Engineer: The target is a GrpB family protein from Clostridium: MIGLKRGTVQLENHSIEWEENAKKTIEKLMNIFGDKAVDIQHIGSTSLKDLKAKPIIDIVVGVKSFYDVLEVIPVLKSNGFIHKNLNDNEKHMFFSSGDYEKDIRTHHIHVNIYGDDEWNNYIKFRDTLNKNQGIRKEYEKLKLNLLEKFPNDRDKYTEMKADFIKKVLCM

The starting nanobody, numbered sequentially along its chain, is: QVQLQESGGGLVQAGGSLRLSCAASGSIPSDAQMTWYRQAPGKQREWVATMNTNGRLFYASSVEGRFTLSRDNAKNTVYLQMNSLKPEDTAVYYCNLRQGYSSYWGQGTQVTVSS

Modelled complex:
């Protein structure tokens, strides 16, 4: 199952469907970006083995310049990737995909300068957890406990996850 | 499991050249991404050059025009030719191979550029 109604939090068991979808999505994005993308990778919790996650596929696109990205915004839109420019900053551009009539999101596309701190942090977090089953299980337990303790306090849920993420990145 | 071994580092005067090698323990898949990084003392690891999964070459702006990435599949080796070396190129250089979710690192080779 891929997709989640916006504003909801639901964790599902890991599915090979997530990896298969991410691969196909990356192939599509590689075709759209062409020589403007240095690398495109599956990131976030759906890229972690044997871990419950929200069924939203996170992908990061590494570019050399955001000016190059501006040129492909119309093609991205025609392929269902909508630029959410209110989520942009000087280090990050954001796109989403899904069934907007049903308010369902299936993909989050993060665009960063290749090799910057945010790019490296996405990759390091994924790779560290995929190599370390114990840390991966600790993260899952943390997320489940936070959902039980703070089912309606997204700010606290995010804050407590952030400390764990920072710890992993300093490893 | 792929193992990577960098070699070719050393001491060189500014303006000189070195060729780094990254030898893999087995065949390098045609769709593998090969990347060089470097890390100077007290600094964060920095991207240098990438041959991506489509075989396209990318370089950081600090090295573009001076460094050249190449691949010899018969030898299971990727090379980084470094020309016009500057003192700021001094670092430990690491190669990385990635295929899908699998990522492999070498142990690094020291490059020192004296002024």
């Amino acid at each position: 199952m891929i997709g989640l109604k916006r504003g909801t939090v639901q964790l599902e068991n890991h599915s090979i469907e997530w990896e298969e979808n991410a691969k196909k999505t990356i192939e599509k994005l590689m075709n759209i970006f062409g020589d403007k993308a240095v690398d495109i990778q599956h990131i976030g919790s759906t890229s972690l083995k044997d871990l419950k996650a929200k069924p939203i596929i996170d992908i990061v696109v590494g570019v050399k310049s955001f000016y190059d990205v501006l040129e492909v915004i119309p093609v991205l839109k025609s392929n269902g990737f909508i630029h959410k420019n209110l989520n942009d900053n000087e280090k990050h551009m954001f796109f989403s995909s899904g069934d907007y009539e049903k308010d369902i999101r299936t993909h989050h596309i993060h665009v960063n300068i290749y090799g910057d701190d945010e790019w490296n942090n996405y990759i390091k977090f994924r790779d560290t957890l995929n190599k370390n089953q114990g840390i991966r299980k600790e993260y899952e337990k943390l997320k489940l406990n936070l959902l039980e303790k703070f089912p309606n306090d997204r700010d606290k849920y995010t804050e407590m996850k952030a400390d764990f993420i920072k710890k992993v990145l300093c490893m | 499991q792929v193992q990577l071994q960098e070699s070719g580092g050393g001491l060189v005067q500014a303006g000189g050249s070195l060729r780094l090698s990254c030898a893999a323990s087995g065949s390098i898949p045609s769709d593998a991404q090969m990347t060089w990084y470097r890390q100077a003392p007290g600094k964060q690891r920095e991207w240098v050059a990438t041959m991506n999964t489509n075989g396209r070459l990318f370089y950081a702006s600090s090295v573009e025009g001076r460094f050249t990435l190449s691949r010899d599949n018969a030898k299971n080796t990727v090379y980084l030719q470094m020309n016009s070396l500057k003192p700021e190129d001094t670092a430990v250089y690491y190669c990385n191979l990635r295929q899908g979710y699998s990522s492999y690192w070498g142990q690094g080779t020291q490059v020192t550029v004296s002024s």

Analyst: Every structure and every change in binding here comes from prediction, not measurement.

Engineer: What does T53S, in the binder's CDR2, do?

Analyst: Computed binding stays about level. Threonine only grazes target M30 and serine does the same, so the lost methyl group seems to matter little. The starting design remains the reference.

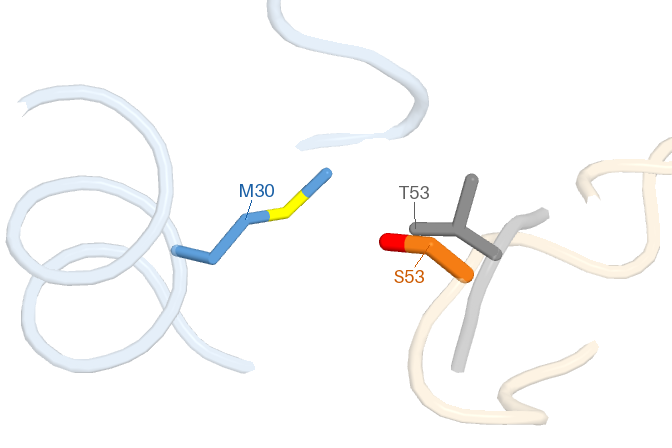
T53S beside target M30, with the old side chain gray, the new one orange and the target's residues blue. The close-ups each come from a single predicted structure, whose polar contacts are dashed; the description keeps to bonds found in a majority of the models.

Engineer: And M34L, in CDR1?

Analyst: It ranks far lower. M34 has no consistent contact with the target, yet the leucine variant cannot be placed reliably. The contacts don't explain this.

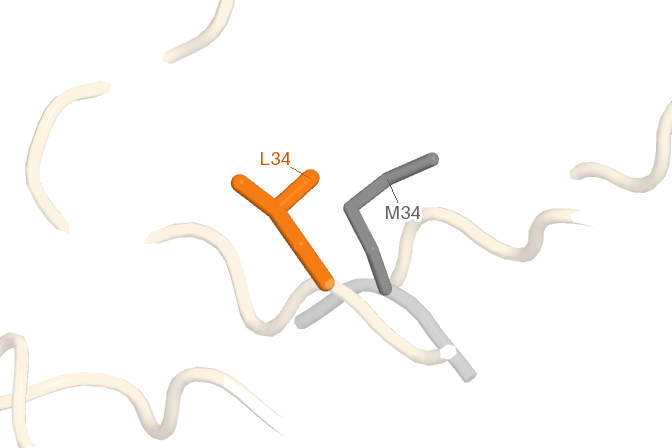
M34L, with no target residue near enough to draw.

Engineer: What about Y101D, in CDR3?

Analyst: Computed binding drops sharply. The tyrosine lies against target E19 and H42 and hydrogen-bonds to H42, whereas the variant has no dependable pose. Aspartate removes the ring and would bring a negative charge near E19, both plausible costs.

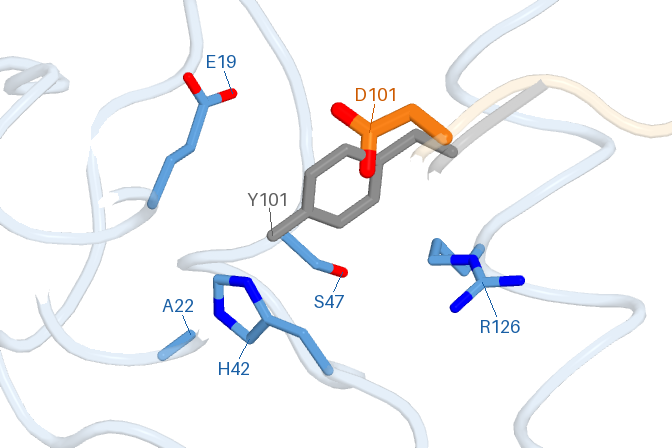
Y101D laid onto the reference pose, near target E19, H42 and R126.

Engineer: How does Y101W compare?

Analyst: It is strongly disfavored by the calculation, with no clear placement. Aromatic character alone is evidently insufficient. Tryptophan is bulkier and lacks the hydroxyl, so it may not reproduce tyrosine's fit against target H42.

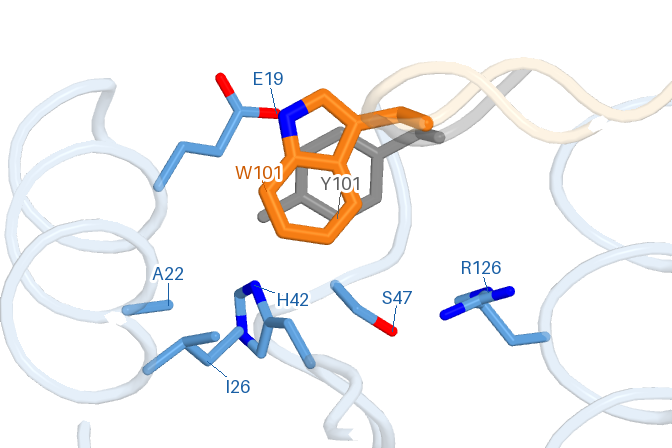
Y101W laid onto the reference pose, near target E19, I26 and H42.

Engineer: What happens with R98Y, also in CDR3?

Analyst: The modelled interaction gets much weaker. Arginine rests against target Q41, and with tyrosine the pose becomes uncertain. A flexible, positive side chain may suit this strand, which also carries the acidic D39, better than a rigid ring.

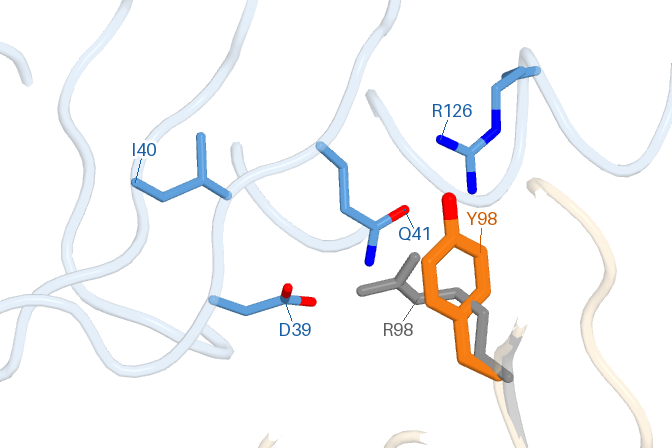
R98Y laid onto the reference pose, near target D39 and Q41.

Engineer: And a small residue there, R98S?

Analyst: That also ranks far lower, without a trustworthy pose. Serine probably cannot reach target Q41, and like tyrosine it gives up the charge, so excess bulk alone cannot explain both results.

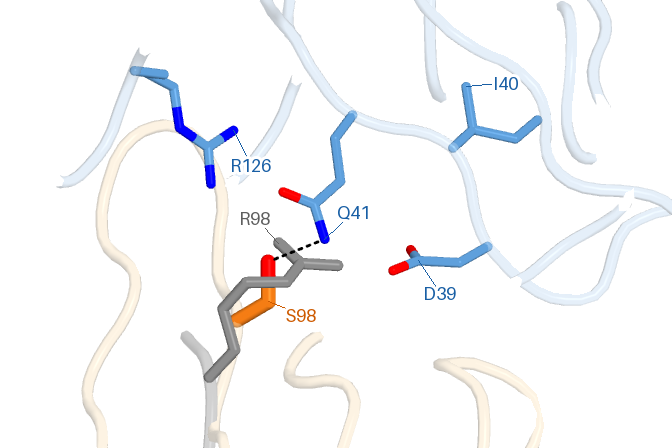
R98S with target D39, I40, Q41 and R126.

Engineer: What does Q33V do in CDR1?

Analyst: It is predicted to strengthen binding greatly, and becomes the reference. Glutamine hydrogen-bonds to target D39 and Y114. Valine gives up those bonds but still sits against D39, while binder N52 gains a hydrogen bond to the backbone of target A37. The compact side chain may let CDR2 settle more favorably, outweighing the lost bonds.

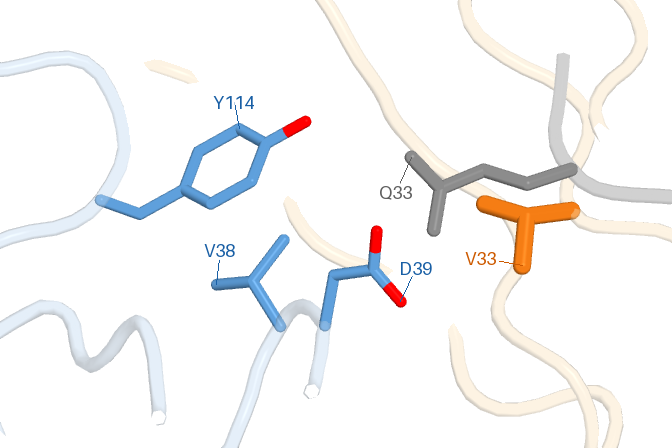
Q33V with target V38, D39 and Y114.

Engineer: On that background, what about Y101S?

Analyst: Computed binding falls steeply. In this reference, tyrosine touches target R126 as well as E19 and H42, and keeps its hydrogen bond to H42. Serine leaves the pose unresolved, suggesting that a hydroxyl is of little use without the ring's reach and surface.

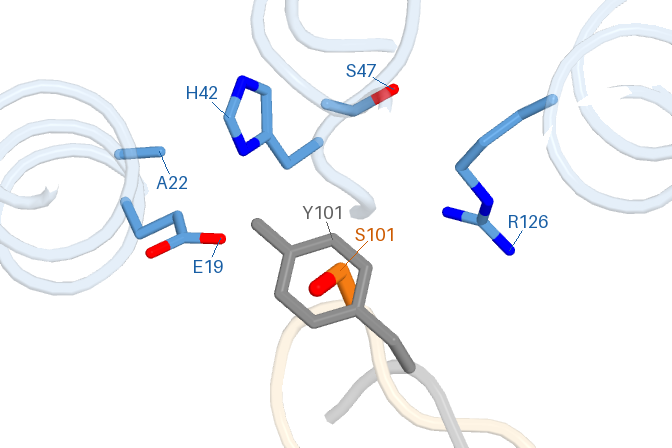
Y101S with target E19, H42 and R126.

Engineer: How does N54P/R56N/F58H/Y101I fare, spanning CDR2 and CDR3?

Analyst: It ranks far lower and has no reliable pose. In the reference, N54 brushes target M30, R56 lies against G34 and D35, and F58 covers D35, A37 and V38. Proline could distort the loop, and the other mutations could cost packing, including Y101's against target H42. No single mutation can be blamed.

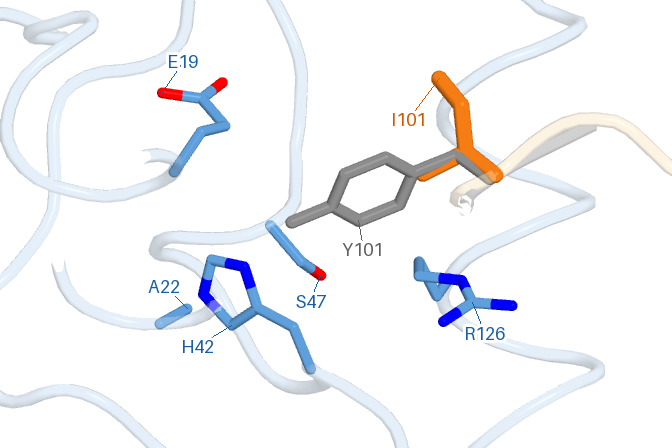
Y101I laid onto the reference pose, near target E19, H42 and R126.

Engineer: And I28V/M34L/T53S/Y59D, across CDR1 and CDR2?

Analyst: The modelled interaction gets stronger, and all four mutations enter the reference. Aspartate 59 keeps the backbone hydrogen bond to target K64 and adds a salt bridge to it, while binder E64 loses its own bridge to that lysine. Positions 28 and 34 still make no lasting target contact, and 53 still skims M30. The new charge pair may help, but it isn't isolated here. M34L, so costly alone in the starting design, is tolerated in this setting.

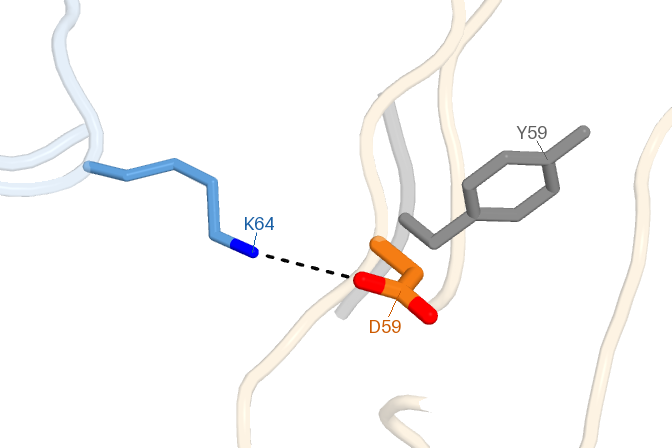
Y59D with target K64.

Engineer: What does N54D do in CDR2?

Analyst: Computed binding goes down. Asparagine now rests against target M30, whereas aspartate hardly reaches it. The two are similar in size, so the likely cost is a charge beside a nonpolar methionine.

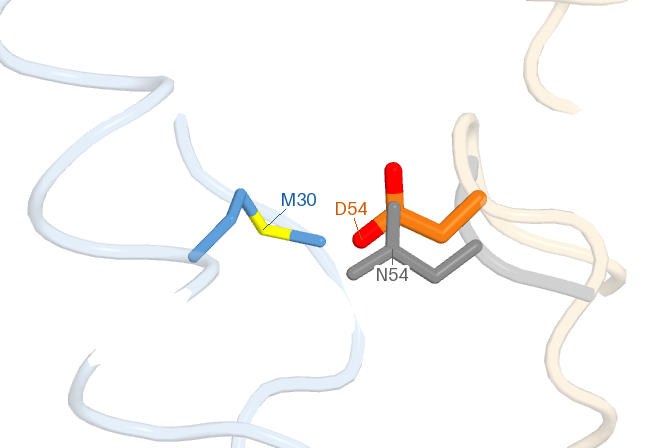
N54D with target M30.

Engineer: What about V33N/T50F/F58D/R98Y, involving all three CDRs?

Analyst: The calculation strongly disfavors it and finds no convincing placement. In the reference, V33 meets target D39, T50 meets V38, and F58 covers D35, A37 and V38. R98 now forms a salt bridge with D39 besides touching Q41. Losing that bridge, crowding position 50 or putting an acid near target D35 could each contribute.

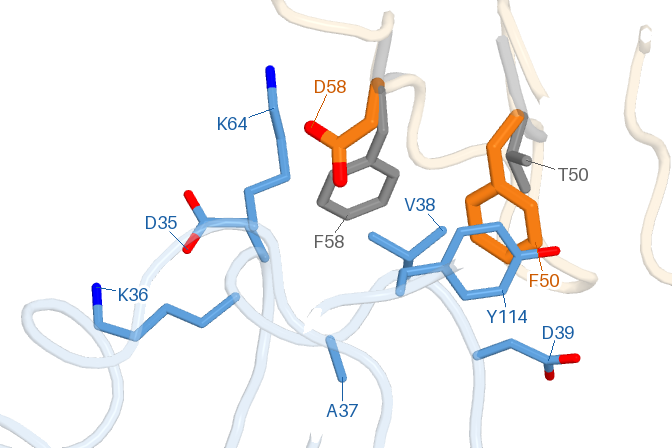
F58D and T50F laid onto the reference pose, near target D35, A37, V38 and Y114.

Engineer: And R56Y/F58N/R98G/Y101E?

Analyst: It is predicted to weaken binding severely, and its pose is uncertain. It replaces the side chains that meet target D35, A37 and V38 from CDR2, and D39, Q41 and H42 from CDR3. Both parts of the interface probably suffer, though the effects cannot be separated.

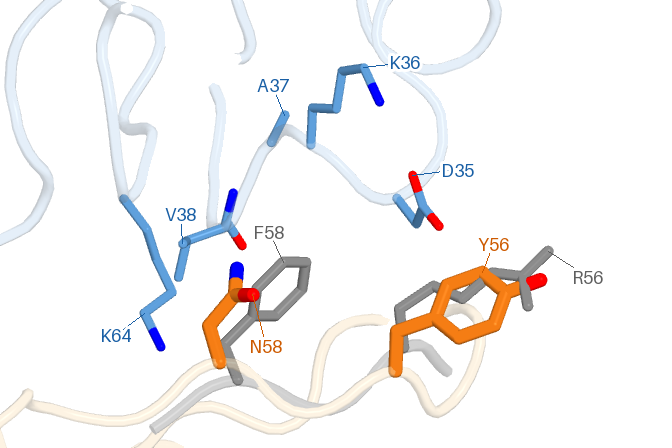
F58N and R56Y laid onto the reference pose, near target D35, A37 and V38.

Engineer: How does T50V/D59E/R98K/Y101F come out?

Analyst: It ranks far lower, and the binder sits differently. Position 50 moves from target V38 to M30, and 59 trades K64 for a backbone hydrogen bond to E27. Lysine 98 lacks the D39 bridge and only brushes D35, A37 and V38, while phenylalanine 101 leaves H42 for K64 and Y114. Chemically conservative mutations can together change the whole arrangement, and this variant doesn't show which is responsible.

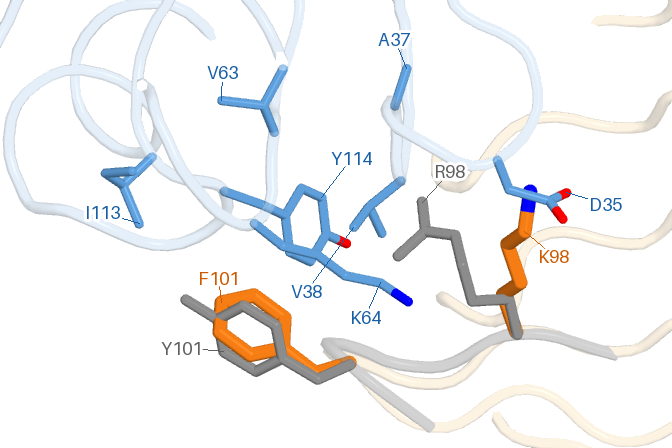
Y101F and R98K, with the old binder laid onto the new pose, near target D35, V38, K64 and Y114.

Engineer: What about R56S alone, in CDR2?

Analyst: The ranking is essentially unchanged, so the reference keeps arginine. Serine still lies against target D35, which suggests that this contact needs neither length nor positive charge.

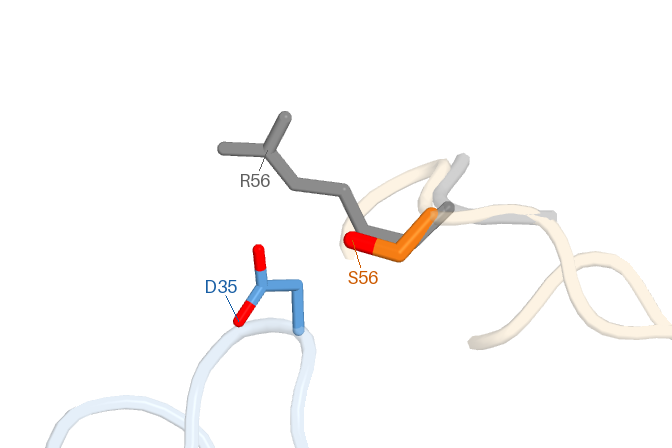
R56S with target D35.

Engineer: And D59N?

Analyst: Computed binding holds about steady, and D59 stays. Asparagine retains the backbone hydrogen bond to target K64 but loses the salt bridge. Binder E64 regains its bridge to K64 and R56 forms one with target D35, which may compensate.

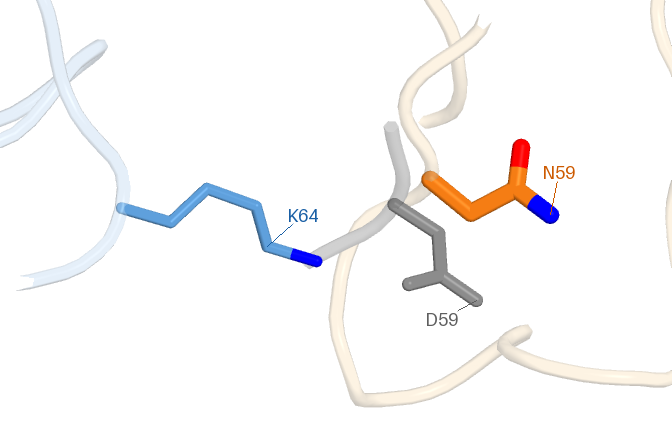
D59N with target K64.

Engineer: What does N52A do in CDR2?

Analyst: The modelled interaction becomes far weaker. Alanine cannot make asparagine's hydrogen bond to the backbone of target A37, and only grazes V38. Other contacts shift too: binder Y37 switches its hydrogen bond from target Y114 to N120, while binder T35 bonds to Y114 and T50 leans against it. These apparently don't replace the anchoring that N52 provides.

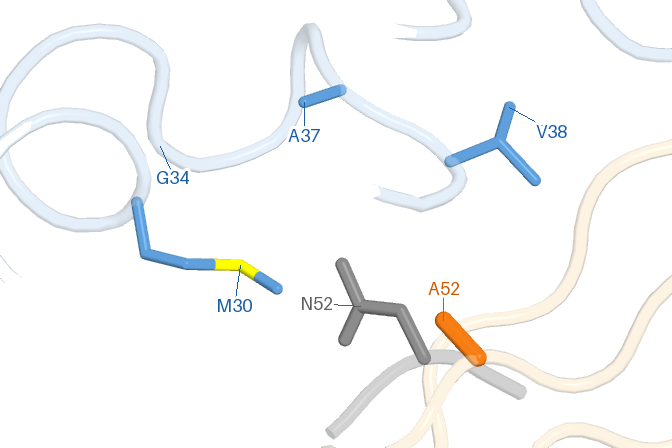
N52A with target M30, A37 and V38.

Engineer: And T50V by itself, in CDR2?

Analyst: It is favored by the calculation and becomes the reference. Valine swaps threonine's hydroxyl for a methyl, keeping contact with target V38 and adding Y114. Framework W47 gains a hydrogen bond to the backbone of Y114, while binder Y37 loses its bond to that residue. A nonpolar group of similar size seems to suit this spot, a benefit hidden in the earlier combination.

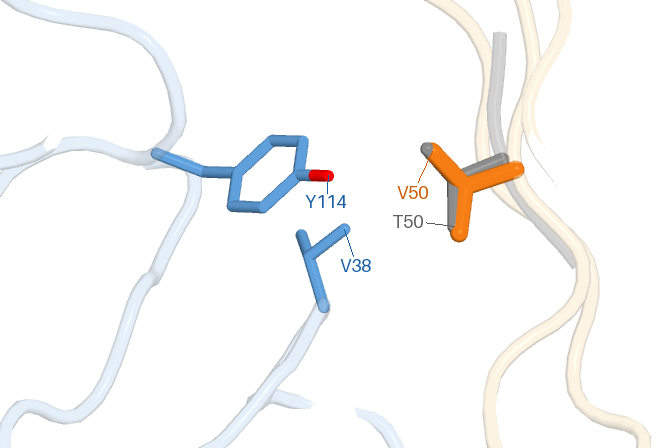
T50V with target V38 and Y114.

Engineer: Which design is best overall?

Analyst: The one carrying I28V/Q33V/M34L/T50V/T53S/Y59D, which ranks far higher than the start and has a confidently predicted interface: QVQLQESGGGLVQAGGSLRLSCAASGSVPSDAVLTWYRQAPGKQREWVAVMNSNGRLFDASSVEGRFTLSRDNAKNTVYLQMNSLKPEDTAVYYCNLRQGYSSYWGQGTQVTVSS

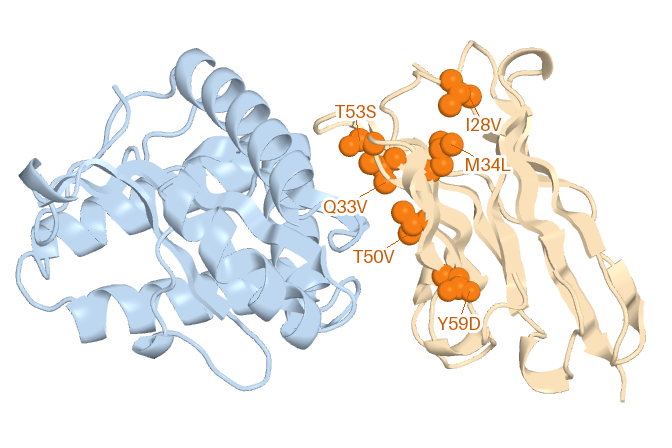
The whole final complex, with the target pale blue, the binder pale orange and side chains that differ from the start as orange spheres.

Engineer: What does this target want from a binder?

Analyst: The predictions favor compact nonpolar side chains at binder positions 33 and 50, against target D39, V38 and Y114. Valine helps at each as a single mutation, with W47 also lying against Y114. They favor asparagine at 52 for the bond to target A37's backbone, arginine at 98 for D39 and Q41, and tyrosine at 101 for E19, H42 and R126. Binder F58 covers target D35, A37 and V38, though it changes only in combinations, so its own importance is less certain.

There is more freedom elsewhere in CDR2, where serine is tolerated at 53 and 56, and either aspartate or asparagine at 59 keeps the backbone bond to target K64. The predictions argue against an acid at 54 beside target M30, against trimming N52 to alanine, and against replacing R98 or Y101, even with an aromatic residue.